# A helical minibinder against ribosome-binding factor A

The starting design is a 92-residue minibinder that lays two helices against ribosome-binding factor A from Nitrosomonadales. The first helix makes most of the contacts, reaching across the target's strands and along a helix near its C-terminus.

Target sequence: MPKDFSRSLRVADQIQRELADLLRHEIKDPRLDQITITAVEVTRDYAYAKVFYTTLGESEKITLVEKGLEKAIGFIRSSLSKRMQLRVVPQLIFVYDKSVEHGAYMSKLIDEAVAQENKNET

Starting design: SKKIKKKIRKQLRIFLKILRIYMNLQEKLKKRIKKIQEKIRKAREEGEDDDELYKLLRRERNFRRFLGIVNDISEKYAKSVRRLLKALREQQ

Predicted structure:
């Protein structure tokens, strides 16, 4: 039955929406002003939520973001609990989203594979 | 408020940048797969040996797997863009 899969996707979607709103409206820490939540994945047992984020600046500011998230995590979990009416909020694991770098690398690999082909391609 | 709209627009620019990268990857992979499919069709029509056909089929399968991954990532970011556009409308 895909019902459990669908529920975890709905919970992940709701966490993403509520967390993004919380960061926009209720978090004043300047270290967290520039982050954007890009995805949330919730484990099937709902114990953990992997929260992907990116910054508008350089990846070198990831350490500052990590410190800001550590300071804010208690408030974030408490606020999510209230907003989502969850008795148990998944433990949040914040992960820097490398999708831009990964996409560029994949594009380069495809271009190199095409260039190495010794066939009638134009 | 004005500040919230500004934050949403910044977030939207980030998601659109990421989505554009992956949509471009989608197009590259689709084009490559179509070329391989044409070669497979011609190989079957001309009775090419099984070794050549097998190599082409393996290459097509590999690119289709990559396309599957890229499609999943693209849909994730497309959903995020739709969510941000809705949030921006609700701030008006």
């Amino acid at each position: 039955m895909p019902k459990d899969f669908s529920r975890s996707l709905r919970v992940a979607d709701q966490i993403q929406r509520e967390l993004a709103d919380l960061l926009r409206h209720e978090i004043k820490d300047p270290r967290l002003d520039q982050i954007t939540i890009t995805a949330v994945e919730v484990t099937r047992d709902y114990a953990y939520a992997k929260v992907f984020y990116t910054t508008l600046g350089e990846s070198e500011k990831i350490t500052l973001v990590e410190k800001g998230l550590e300071k804010a995590i208690g408030f974030i979990r408490s606020s999510l609990s209230k907003r989502m009416q969850l008795r148990v909020v998944p433990q949040l694991i914040f992960v820097y989203d490398k999708s831009v770098e990964h996409g560029a690398y994949m594009s380069k690999l495809i271009d190199e594979a095409v260039a190495q082909e010794n066939k009638n391609e134009t | 408020s004005k500040k919230i709209k500004k934050k949403i627009r910044k977030q939207l620019r980030i998601f659109l940048k990421i989505l554009r990268i992956y949509m471009n990857l989608q197009e590259k992979l689709k084009k490559r797969i179509k070329k391989i499919q044409e070669k497979i069709r011609k190989a079957r029509e001309e009775g090419e040996d099984d070794d050549e056909l097998y190599k082409l089929l393996r290459r097509e399968r590999n690119f289709r797997r990559f396309l599957g991954i890229v499609n999943d990532i693209s849909e994730k970011y497309a959903k995020s863009v739709r969510r941000l556009l809705k949030a921006l409308r609700e701030q008006q």

All structures and binding effects here are computed estimates that only experiments could confirm. Each trial swaps binder residues in the best design so far and is compared with that design.

## The strands and the C-terminal helix

Problem 1. Phe15 rests on target Thr36 and Thr38; Phe66 has no steady contact. Indicate whether Phe15His + Phe66Leu raises, lowers, or preserves predicted binding.

Solution. Raises it, and both swaps are kept. His15 hydrogen-bonds to target Thr36, and Leu66 meets target Met106. Each seems to suit its partner, polar with polar and nonpolar with nonpolar, but their effects cannot be separated.

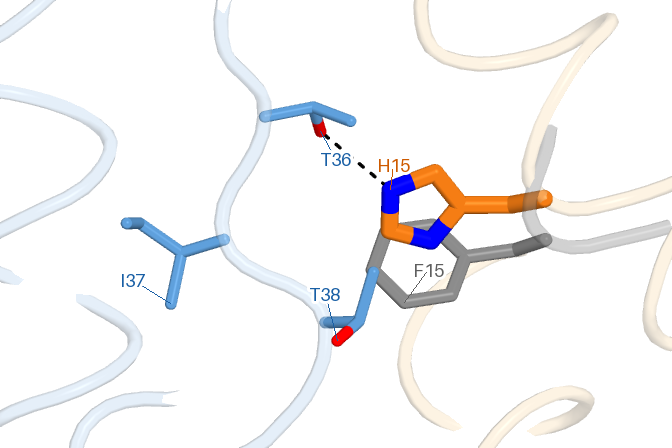
Phe15His near target Thr36 and Thr38, with the old side chain gray, the new one orange and target residues blue. These views use one predicted model apiece and draw its polar contacts as dashes; the discussion ignores those that don't recur across predictions.

Problem 2. Lys28 hydrogen-bonds to target Ser107, touches Ile110 and forms a salt bridge with Asp111. If Lys28Arg were made, would predicted binding suffer?

Solution. No, it would improve, and the swap stays. Arg28 keeps the bridge and bonds to both the side chain and backbone of target Ser107. Its broad guanidinium group probably serves these neighboring acceptors better.

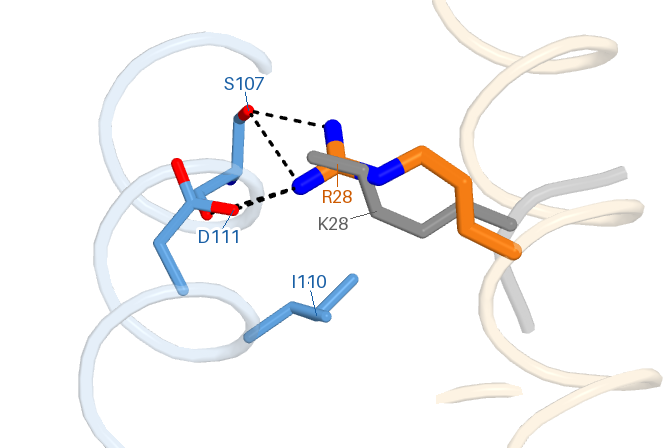
Lys28Arg beside target Ser107, Ile110 and Asp111.

Problem 3. On the second helix, Phe63 lies against target Ala113, while Ile73 grazes target Ser99 and Met106. Does Phe63Tyr + Ile73Met reduce predicted affinity?

Solution. No, it raises it, and both swaps carry forward. Tyr63 adds a hydrogen bond to target Glu117, Met73 settles on target Ser99, and binder Ile69 reaches target Met106. Any of these may help, although binder Arg28 loses its backbone bond.

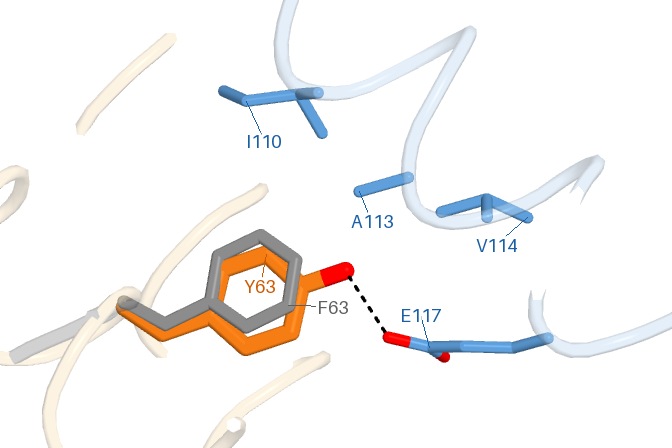
Phe63Tyr near target Ala113 and Glu117.

Problem 4. Lys10 skims target Gln34 and Leu56, Ile18 and Leu29 touch target Val100 and Ile110 respectively, and Tyr22 hydrogen-bonds to the target backbone at Ser99 and Gly103. Indicate whether Lys10Glu + Ile18Thr + Tyr22Met + Leu29Arg raises, lowers, or preserves predicted binding.

Solution. Lowers it sharply, so the set is dropped. No reliable bound arrangement emerges. Losing the tyrosine hydroxyl and nonpolar packing could be responsible, but no single swap can be blamed.

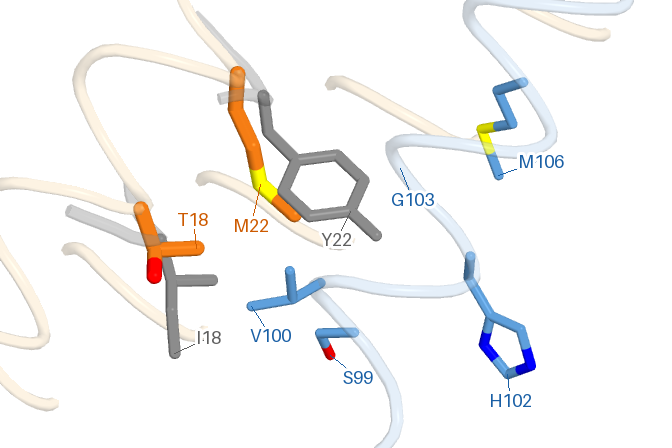
Tyr22Met and Ile18Thr overlaid on the earlier pose, near target Ser99, Val100 and Gly103.

## The Arg24 patch, the Leu56 loop and other target contacts

Problem 5. Ile4 sits against target Arg24 and His25, and Ala87 just reaches that arginine. If Ile4Met + Ala87Val were made, would predicted binding suffer?

Solution. No, it would hold about steady, and neither is kept. Both residues make much the same contacts as before, which may explain the tolerance. Binder Gln11 loses its bond to target Arg24 without evident cost.

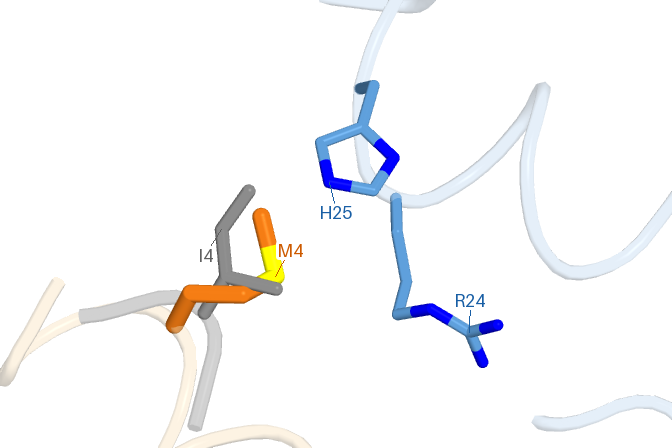
Ile4Met beside target Arg24 and His25.

Problem 6. Ile14 leans on Leu56 in a target loop. Does Ile14Tyr reduce predicted affinity?

Solution. Yes, greatly, and it is discarded. Tyr14 touches target Thr54, Leu56 and Gly57, but binder Ile21 leaves target Val100. In this design, the larger ring may disturb packing farther along the helix.

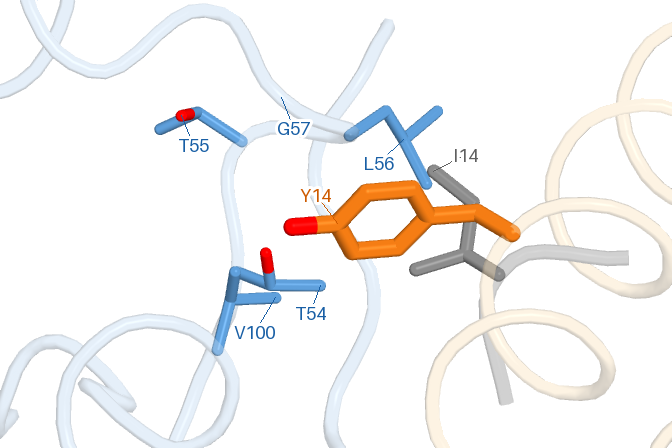
Ile14Tyr near target Thr54, Leu56 and Gly57.

Problem 7. Lys7 pairs with target Asp33, Tyr22 bonds to the target backbone, Arg28 bridges to target Asp111, and Leu29 covers target Ile110. Indicate whether Lys7Asn + Tyr22Lys + Arg28Leu + Leu29Asn raises, lowers, or preserves predicted binding.

Solution. Lowers it greatly, and none is retained. The binder cannot be placed with confidence, plausibly because salt bridges, hydrogen bonds and packing are removed together.

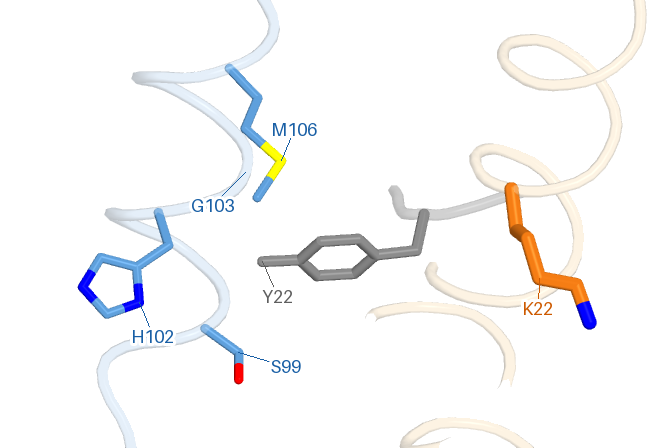
Tyr22Lys overlaid on the earlier pose, near target Ser99 and Gly103.

Problem 8. Ile4 contacts target Arg24 and His25. If Ile4Val were made, would predicted binding suffer?

Solution. No, it would stay about level, and Ile4 remains. The shorter valine only brushes those residues, suggesting that close packing here matters little.

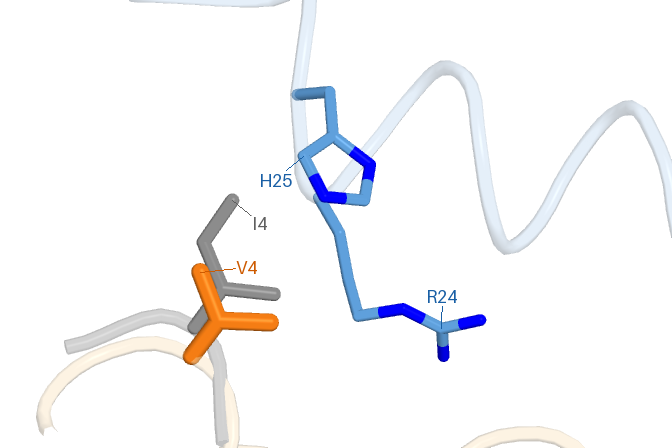
Ile4Val beside target Arg24 and His25.

Problem 9. Ser80, on the second helix, lightly touches target Gln16 and Thr38. Does Ser80Lys reduce predicted affinity?

Solution. Yes, severely, so serine stays. Lys80 finds no steady partner, while binder Lys7 and His15 lose hydrogen bonds to target Asp33 and Thr36. The long, charged side chain may shift how the binder sits.

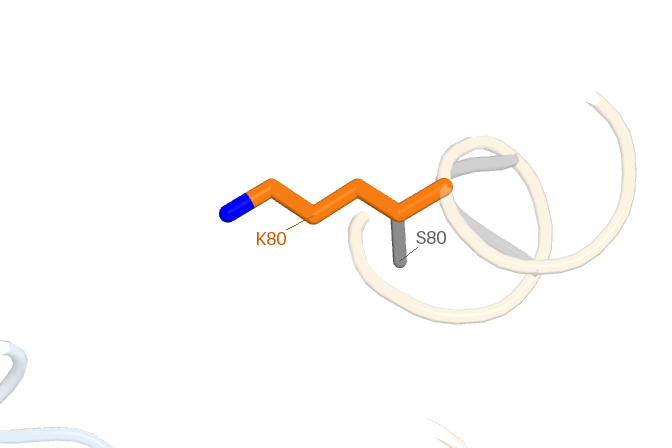
Ser80Lys, with the old binder overlaid on the new pose.

Problem 10. Gln11 hydrogen-bonds to target Arg24, Arg28 and Lys39 pair with target Asp111 and Glu121, and Val70 touches target Met106. Indicate whether Gln11Glu + Arg28Leu + Lys39Thr + Val70Met raises, lowers, or preserves predicted binding.

Solution. Lowers it steeply, and the set is dropped. The modelled complex is too uncertain to read. Removing two salt-bridging residues is a possible cause, though no swap is isolated.

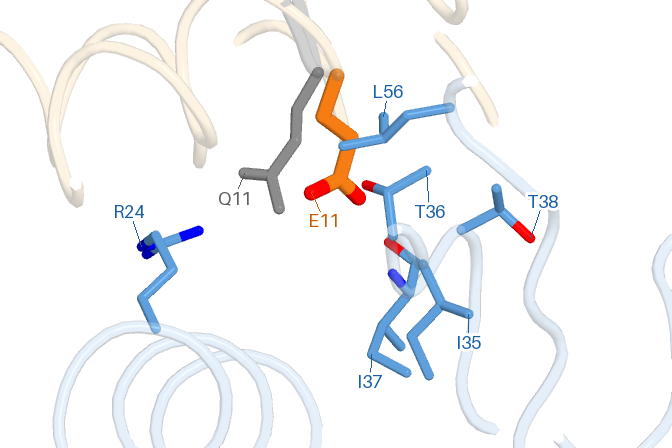
Gln11Glu overlaid on the earlier pose, near target Arg24, Thr36 and Leu56.

Problem 11. Ile4 rests on target Arg24 and His25, while Leu66 now grazes target Ile110. If Ile4His + Leu66Ile were made, would predicted binding suffer?

Solution. Yes, badly, and neither is kept. His4 bonds to target His25 but leaves Arg24, Ile66 has no steady contact, and binder Gln11 loses its hydrogen bond. Poorer packing at either swapped site could contribute.

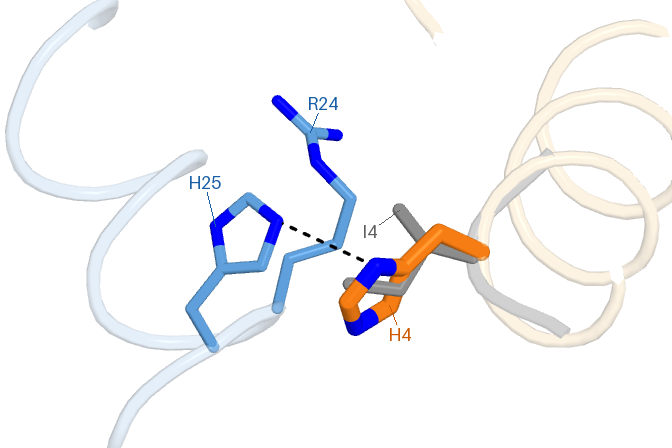
Ile4His beside target Arg24 and His25.

Problem 12. Tyr22 lies over target Ser99 and Gly103, bonding to their backbone, and Leu29 meets target Ile110. Does Tyr22Arg + Leu29Val reduce predicted affinity?

Solution. Yes, drastically, and both are discarded. No dependable placement results. Flexible arginine may be a poor substitute for a ring lying against glycine, and valine may be too short.

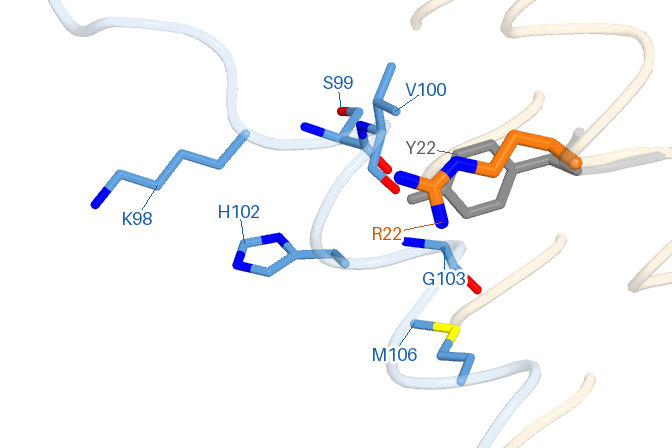
Tyr22Arg overlaid on the earlier pose, near target Ser99, His102 and Gly103.

## Polar contacts around the strands

Problem 13. Gln11 bonds to target Arg24; Ile36 grazes target Glu117 and Arg59 rests on it; Tyr77 bonds to target Asp97 and Ser99. Indicate whether Gln11Glu + Ile36Val + Arg59Ser + Tyr77Phe raises, lowers, or preserves predicted binding.

Solution. Raises it, and all four carry forward. Glu11 forms a salt bridge with target Arg24 and a hydrogen bond with Thr36. Phe77 keeps its packing without the hydroxyl bonds, while Val36 and Ser59 skim target Glu117. The new charge pair is a plausible contributor, but Gln11Glu also appears in trial 10, so the accompanying swaps matter.

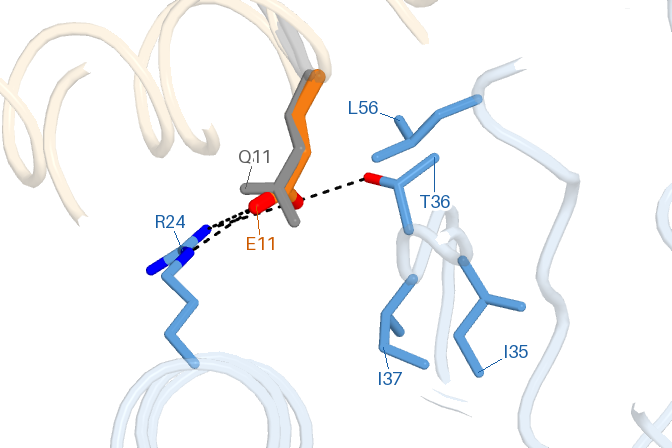
Gln11Glu near target Arg24, Thr36 and Leu56.

Problem 14. Ile14 touches target Leu56, and Ser80 just reaches target Thr38. If Ile14Tyr + Ser80Asn were made, would predicted binding suffer?

Solution. No, it would roughly hold, and the pair is not adopted. Tyr14 moves onto target Thr54, and Asn80 bonds to target Gln16 and the Thr38 backbone. These bonds may offset the tyrosine's cost in trial 6, though the surrounding design also differs.

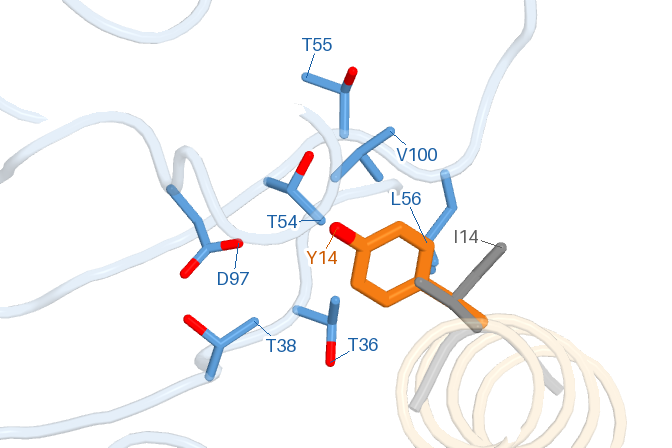
Ile14Tyr near target Thr54 and Leu56.

Problem 15. Glu27 has no steady contact, while Lys76 touches target Thr38 and pairs with Asp97. Does Glu27Arg + Lys76Arg reduce predicted affinity?

Solution. No, it leaves it about as is, and neither is kept. Arg27 finds no partner, and Arg76 shifts to target Ala39. The contacts do not explain why losing the bridge costs so little.

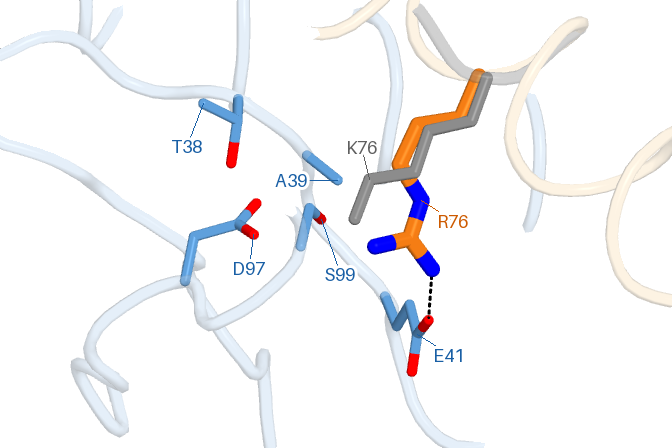
Lys76Arg near target Thr38, Ala39 and Asp97.

Problem 16. Ile4 still lies against target Arg24 and His25. Indicate whether Ile4Val now raises, lowers, or preserves predicted binding.

Solution. Preserves it, and Ile4 stays. Val4 reaches both residues, so a smaller nonpolar side chain appears sufficient.

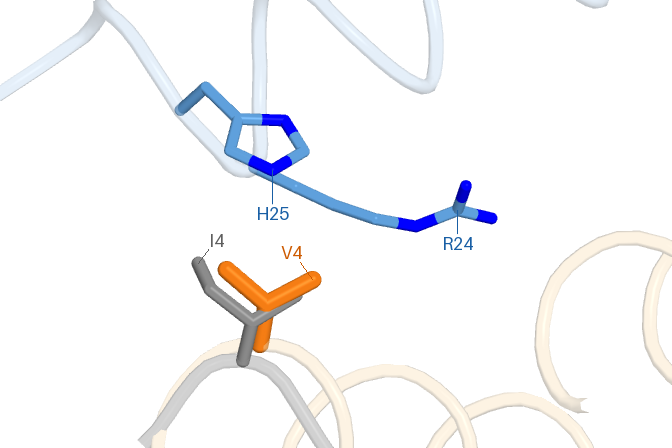
Ile4Val next to target Arg24 and His25.

## The whole interface

The best design overall comes from trial 13, includes the swaps of trials 1, 2 and 3, and is predicted to bind far better than the start.

Final design: SKKIKKKIRKELRIHLKILRIYMNLQERLKKRIKKVQEKIRKAREEGEDDDELYKLLRSERNYRRLLGIVNDMSEKFAKSVRRLLKALREQQ

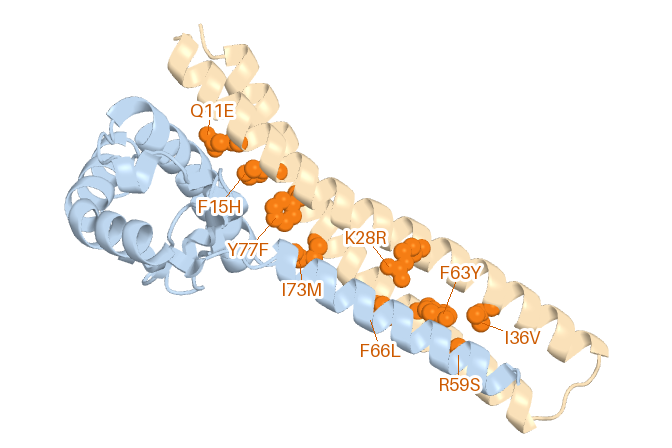
The final complex, with the target pale blue, the binder pale orange and side chains that differ from the start as orange spheres.

Along the target's C-terminal helix, the predictions favor a binder with tyrosine at 22, leucines at 29 and 66, methionine at 73, and a tyrosine at 63 that reaches target Glu117. Arginine at 28, facing target Ser107 and Asp111, is the only gain shown by a lone swap. Near the strands, they favor designs with acidic Glu11 opposite target Arg24 and hydrogen-bonding His15 opposite target Thr36. Binder position 4 accepts isoleucine, valine or methionine.

The predictions disfavor lysine at binder position 80, tyrosine introduced alone at 14, and Ile4His + Leu66Ile. Every set that replaces Tyr22 and Leu29 together, or puts leucine at 28, also fares far worse, although the individual costs remain unresolved.